The binder, a nanobody, covered a patch of helix and strand on the small subunit of acetolactate synthase from Gallaecimonas. The target sequence used here may represent just one domain of that protein.

Target sequence: MTESTLYITLRPAPAALERLLRLVRHRGFQLTQVQWHPQGVRLSVKHEHPLSHLTRQLEKLADVVSLTEEAV

Starting nanobody: QVQLVETGGGLVQPGGSLRLSCTASGFTFSSHIMTWYRQAPGKQRELVAVILENPSGTNYTDSVRGRFTISRDNTKNMVYLQMNSLKPEDTAVYYCNVVDFDSWGQGTQVTVSS

This is the structural model for those sequences.
Amino acid sequence: MTESTLYITLRPAPAALERLLRLVRHRGFQLTQVQWHPQGVRLSVKHEHPLSHLTRQLEKLADVVSLTEEAV
Amino acid sequence: QVQLVETGGGLVQPGGSLRLSCTASGFTFSSHIMTWYRQAPGKQRELVAVILENPSGTNYTDSVRGRFTISRDNTKNMVYLQMNSLKPEDTAVYYCNVVDFDSWGQGTQVTVSS
Repeated sequence: MTESTLYITLRPAPAALERLLRLVRHRGFQLTQVQWHPQGVRLSVKHEHPLSHLTRQLEKLADVVSLTEEAV
Repeated sequence: QVQLVETGGGLVQPGGSLRLSCTASGFTFSSHIMTWYRQAPGKQRELVAVILENPSGTNYTDSVRGRFTISRDNTKNMVYLQMNSLKPEDTAVYYCNVVDFDSWGQGTQVTVSS
């Protein structure tokens, strides 16, 4: 299992974080850390699928302004 | 059927404490992320706290960090919110929720007033 950390900037919308977290789980990525702030959220996930399977779907969310993978 | 029941709200003075409870049923509780939200009159519902499947995985909105503690008991299908040093701005209806489902209970009213 690989662990990756993403920083995601979200539009201010009701339930934007909830929809984001739901998508992550539905794609089979295990959340190990969630740190949210007014400007966005920092997520850590454990996964066996390529991270691109998650990031492609996250970028499709209307709530997501930007997404960056953080180096370890 | 997913069912969430919040209890433990009440009227309390500023600086006081309350412990909210949420009883969950209709799903495999231990494998889901649980949350607490609150909604004050005339405002949008806001996320207050998150707890991951691993109970040590917690986070909070800035205005409650250091005052509120989320916890869970996977053997009882319960999630809790310990609220200390309560302020009038914490007055709201509090809801628990499951990240994977769009199901809401009636919530529990917390009123902080002198």

The helical side of the patch mixed leucines (L17, L21) with charged residues (E18, R22, R25), while the strand side presented L31, T32, V34 and W36. Residues are numbered sequentially along each chain, not by an antibody scheme. All structures and binding effects described here were computed, and none was measured. Each variant was compared with the reference, the best design up to that point.

## Variant 1: L52Q

Binder L52, in CDR2, packed against target L31 and T32. With L52Q, predicted binding was reduced. No reliable pose emerged, but a polar amide was probably a poor substitute for nonpolar contact with the strand.

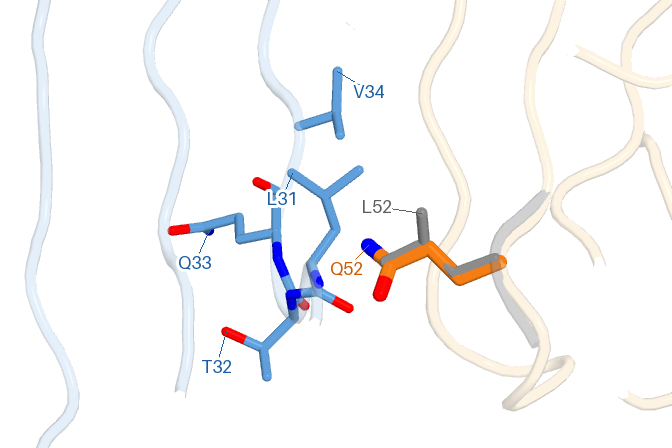
L52Q laid onto the earlier pose near target L31, T32 and V34, with the old side chain gray, the new one orange and target residues blue. Here and below, any dashes link polar atoms that lie close in one sampled model; a bond that most other predictions lack is treated as absent in the text.

## Variant 2: I33S

I33S changed a CDR1 residue that lay against target R25 and L31. The calculation disfavored it and could not place the binder with confidence. Serine likely offered too little nonpolar surface for the leucine and the arginine's aliphatic stem.

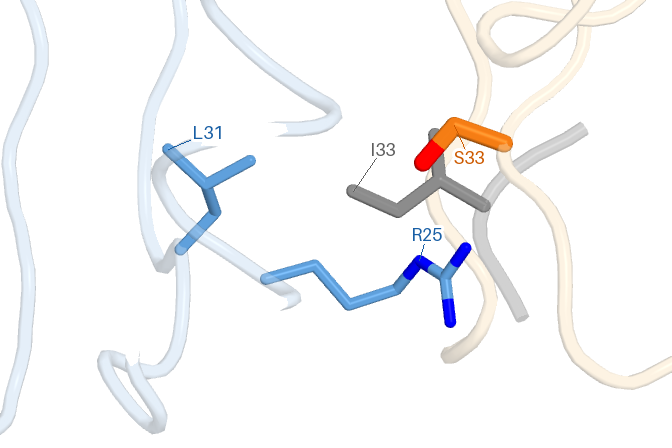
I33S with target R25 and L31.

## Variant 3: H32F+V99R

Binder H32 in CDR1 only grazed target R25, while V99 in CDR3 packed on L21 and R22 and hydrogen-bonded to R22 through its backbone. H32F+V99R was inferior by the score, and its pose was uncertain. An arginine may have been repelled by the arginine-rich helix, though the two substitutions could not be separated.

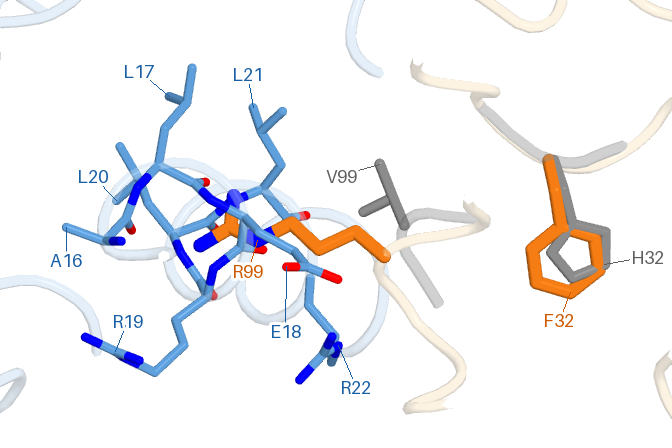
H32F+V99R laid onto the earlier pose, near target L17, E18, L21 and R22.

## Variant 4: H32S

H32S put a small residue at the CDR1 position that skimmed target R25. It was predicted to boost binding greatly and became the reference.

S32 also made only marginal contact with R25. Elsewhere, binder Y37 gained packing on target E18, V99 shifted its packing from R22 to R25, and L47 lost contact with L17. The smaller side chain may have let the loops settle differently, so the benefit was probably indirect.

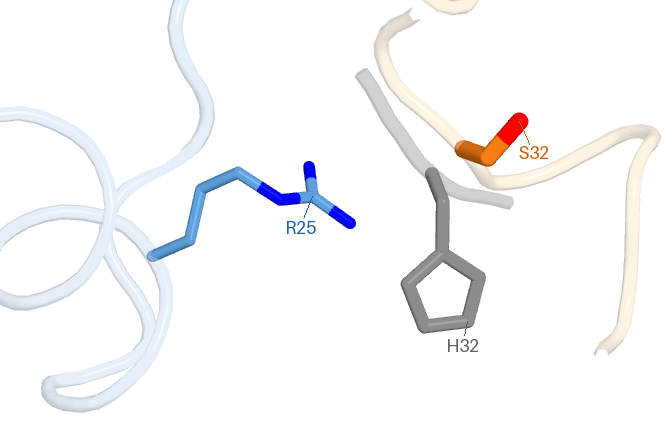
H32S with target R25.

## Variant 5: N59F

In CDR2, N59 rested on target V34 and hydrogen-bonded to its backbone. Predicted binding was sharply reduced by N59F, and no dependable pose was found. Phenylalanine cannot make that side-chain hydrogen bond, and its ring may have crowded the strand.

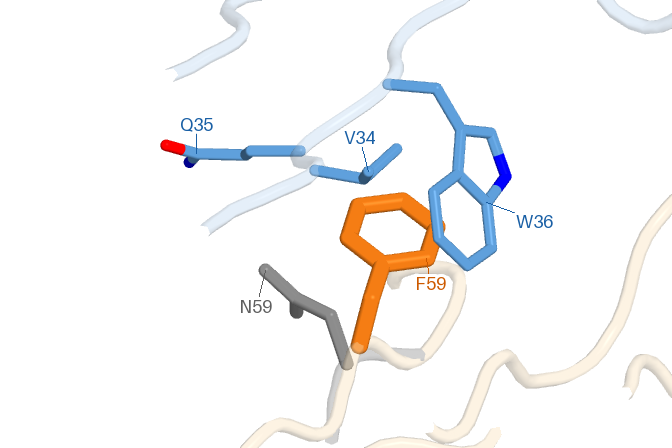
N59F laid onto the earlier pose, beside target V34, Q35 and W36.

## Variant 6: I33V+G57K

I33V+G57K shortened the binder side chain on target R25 and L31 and replaced a CDR2 glycine that had no steady target contact. The pair was strongly disfavored by the calculation. The binder took a different pose, with V33 on target Y7 and K57 on A71. Losing glycine's flexibility or adding a positive charge could have contributed, but this variant alone could not assign the cause.

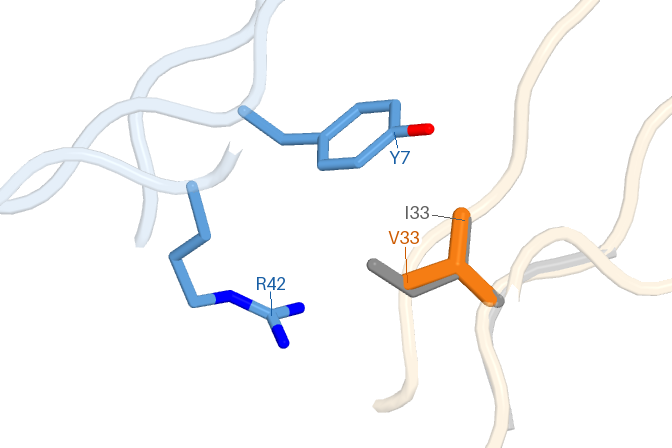
I33V with the old binder laid onto the new pose, near target Y7 and R42.

## Variant 7: I33V+F101Y

The same shortening of I33, over target R25 and L31, was paired with F101Y at a CDR3 residue that brushed R22. This variant was superior by the score, and both substitutions joined H32S in the reference.

V33 kept the R25 contact but lost L31, and Y101 remained marginal to R22. In the binder framework, L47 regained target L17 and W104 packed on E18, while Y37 lost its hydrogen bond to E18. Neither substitution could be credited alone. Valine was evidently tolerated, which cast suspicion on G57K in the previous variant.

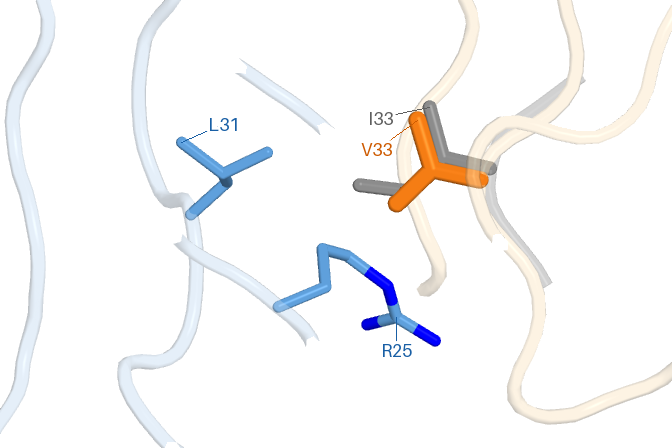
I33V with target R25 and L31.

## Variant 8: Y101I

Y101I removed the aromatic ring from a binder residue that scarcely reached target R22. Predicted binding was much reduced. I101 had no steady target contact, but so small a contact loss hardly explained the result. A ring, whether phenylalanine or tyrosine, may have supported the shape of CDR3.

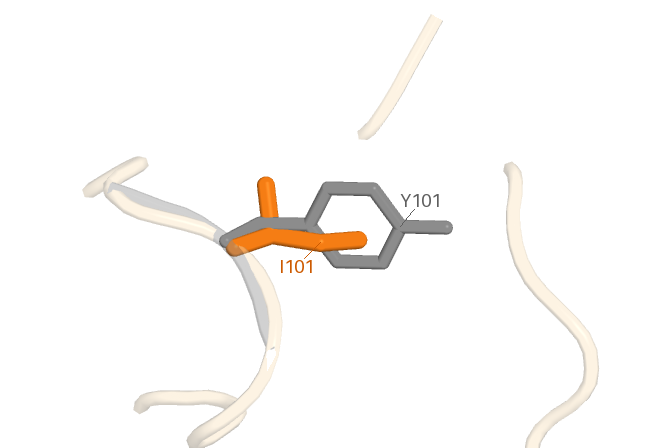
Y101I, with no target residue close enough to be drawn.

## Variant 9: N59S+D102F

Binder N59 held target V34 by packing and a hydrogen bond to its backbone, and D102 in CDR3 sat near the like-charged E18. Together, N59S+D102F were predicted to diminish binding substantially.

S59 still touched V34, but its hydrogen bond went to the backbone of W36, and F102 packed on E18. Binder L52 gained contacts with Q33 and V34, and Y37 recovered its bond to E18. However, L47 lost a backbone hydrogen bond to W36, and W104 left E18. Rearranged bonding along the strand may have outweighed any relief of charge repulsion, though neither substitution was isolated.

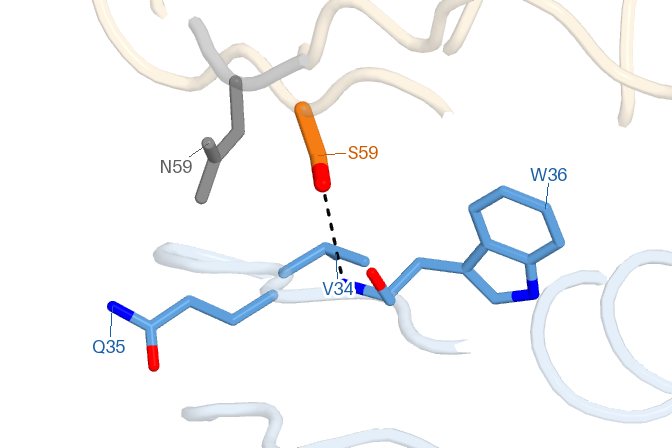
N59S with target V34, Q35 and W36.

## Variant 10: V99N+D100E

V99N+D100E altered two CDR3 neighbors. V99 packed on target L21, while D100 lay against R25, formed a salt bridge with it and made a backbone hydrogen bond to H26. The variant was far inferior by the score and had no trustworthy pose. Asparagine may have suited the leucine poorly, or the longer glutamate may have misplaced the charge.

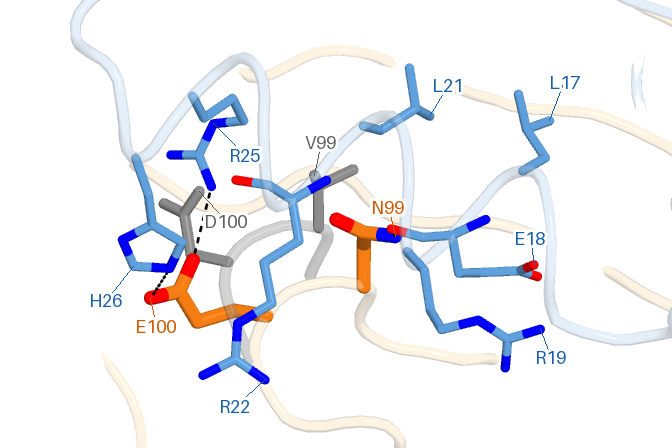
V99N+D100E with target helix residues including L21, R22, R25 and H26.

## Variant 11: P55G

P55G replaced a CDR2 proline that made no consistent target contact. The calculation disfavored the change. G55 made no steady contact either, so the contacts gave no explanation. Glycine may have loosened a loop that proline had restrained.

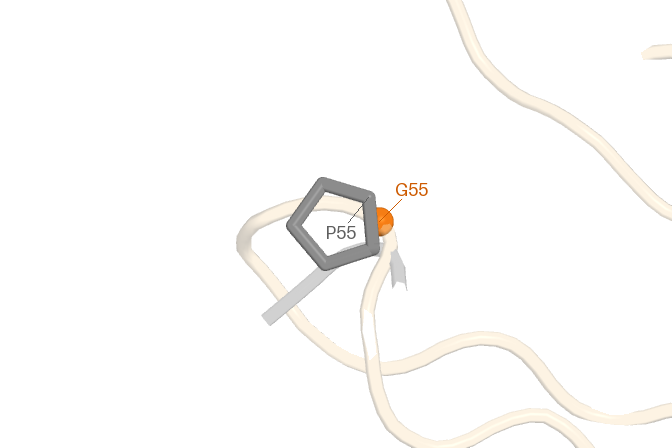
P55G, with no target residue near enough to be shown.

## Variant 12: D100Y

D100Y acted only on the binder aspartate that paired with target R25 and bonded through its backbone to H26. Predicted binding was greatly reduced, and the pose could not be settled. A bulky neutral ring cannot form the salt bridge, which suggested that a compact acid suited this site.

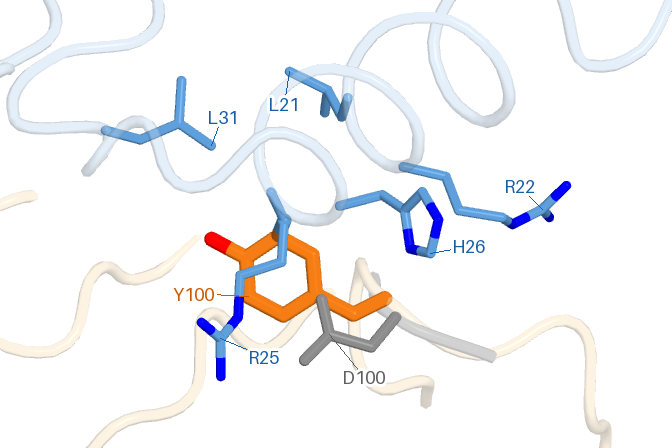
D100Y with target L21, R22, R25, H26 and L31.

## Variant 13: S32H

S32H restored the original histidine at a binder position in glancing contact with target R25. The reversion was far inferior by the score. H32 again hardly reached R25, while binder Y37 regained its hydrogen bond to E18 and W104 lost its packing there. This agreed with variant 4: serine was preferred, probably for its effect on how the loops sat.

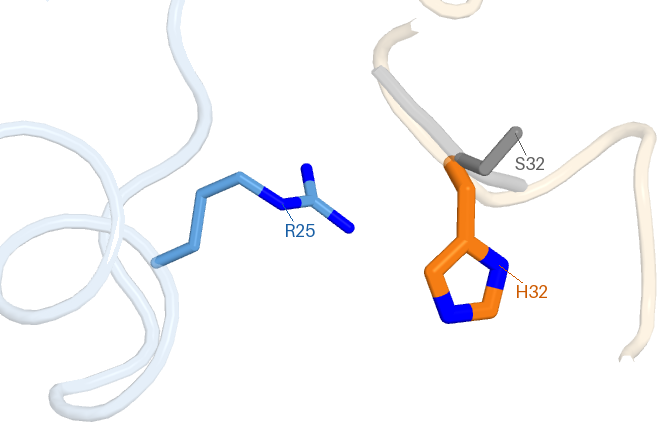
S32H with target R25.

## Variant 14: N59Y

N59Y replaced the binder amide that touched target V34 and bonded to its backbone. It was predicted to diminish binding severely, and it gave no reliable pose. Tyrosine fared as phenylalanine had, suggesting that a hydroxyl at the end of a large ring could not reproduce asparagine's short reach to the strand.

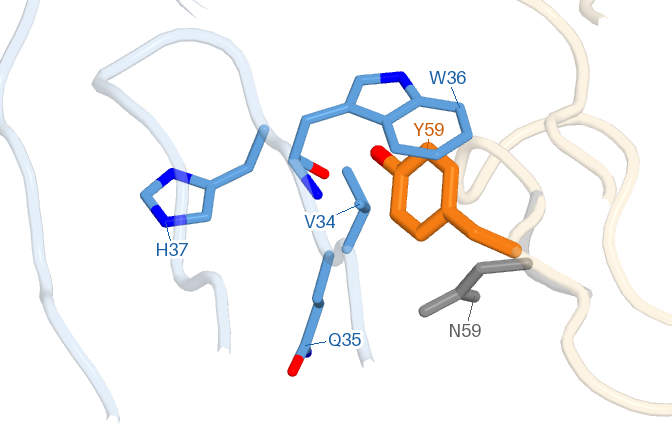
N59Y laid onto the earlier pose, beside target V34, Q35, W36 and H37.

## Variant 15: L52V

L52V shortened the CDR2 side chain lying on target L31 and T32. Predicted binding was improved, and the substitution was carried into the reference.

V52 kept both contacts, while binder V33 gained packing on L31 and V50 on V34. Unlike glutamine, valine kept the site nonpolar, and its smaller size probably let its neighbors approach the strand.

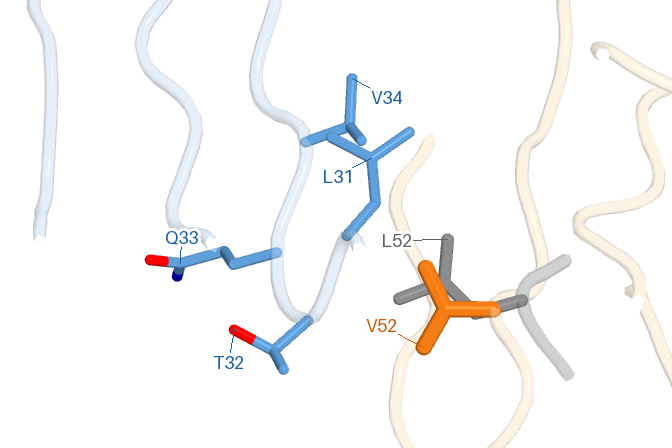
L52V with target L31, T32, Q33 and V34.

## Variant 16: N59S+D100P

N59S+D100P changed the binder's link to target V34 together with the residue contacting R25 and H26. The calculation strongly disfavored the pair and found no secure pose. Serine may have been too short to keep the V34 bond, while proline removed the charge and constrained the backbone. Their separate costs were unknown.

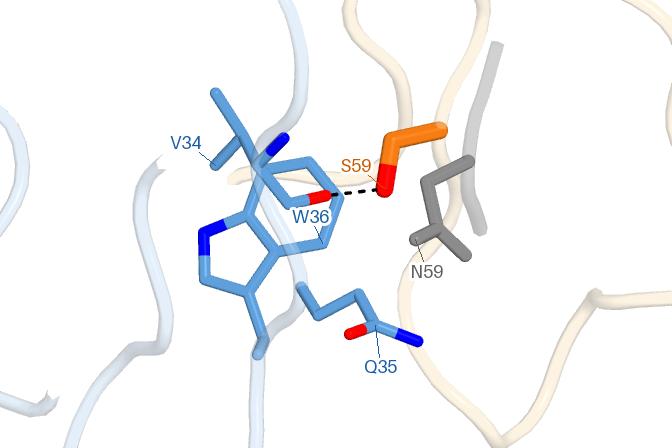
N59S with target V34, Q35 and W36.

## What the predictions favored

The best design was variant 15, carrying H32S+I33V+L52V+F101Y. It was far superior to the start by the score, and its interface was modelled with confidence.

Final nanobody: QVQLVETGGGLVQPGGSLRLSCTASGFTFSSSVMTWYRQAPGKQRELVAVIVENPSGTNYTDSVRGRFTISRDNTKNMVYLQMNSLKPEDTAVYYCNVVDYDSWGQGTQVTVSS

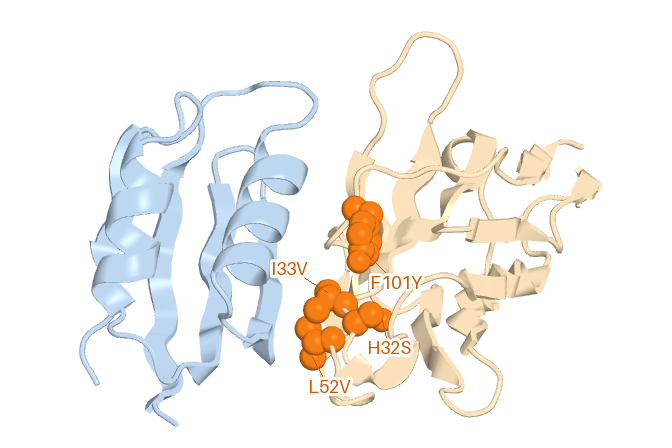
The final complex, with the target pale blue, the binder pale orange and the side chains that differ from the start as orange spheres.

On the helix, the predictions favored a short acid at binder position 100 against target R25, with nonpolar V99 on L21 and R25. The backbone of binder S31 also bonded to R25. Target E18 met the framework through a salt bridge with R45 and packing by Y37 and W104, although the like-charged D102 remained nearby.

On the strand side, they favored compact nonpolar residues: binder V33 and V52 on target L31, and V50 on V34 and W36. Binder L47 and T61 also covered W36, and E53 hydrogen-bonded to Q30. Asparagine at 59, bonded to the V34 backbone, was preferred over every variant that replaced it.

At or beyond the edge of the interface, the calculation favored serine at binder position 32, proline at 55 and an aromatic ring at 101. The changes it argued against were polar residues at 33 or 52, rings at 59 and loss of the aspartate at 100. Lysine at 57 and arginine or asparagine at 99 were also suspect, but were tested only in pairs.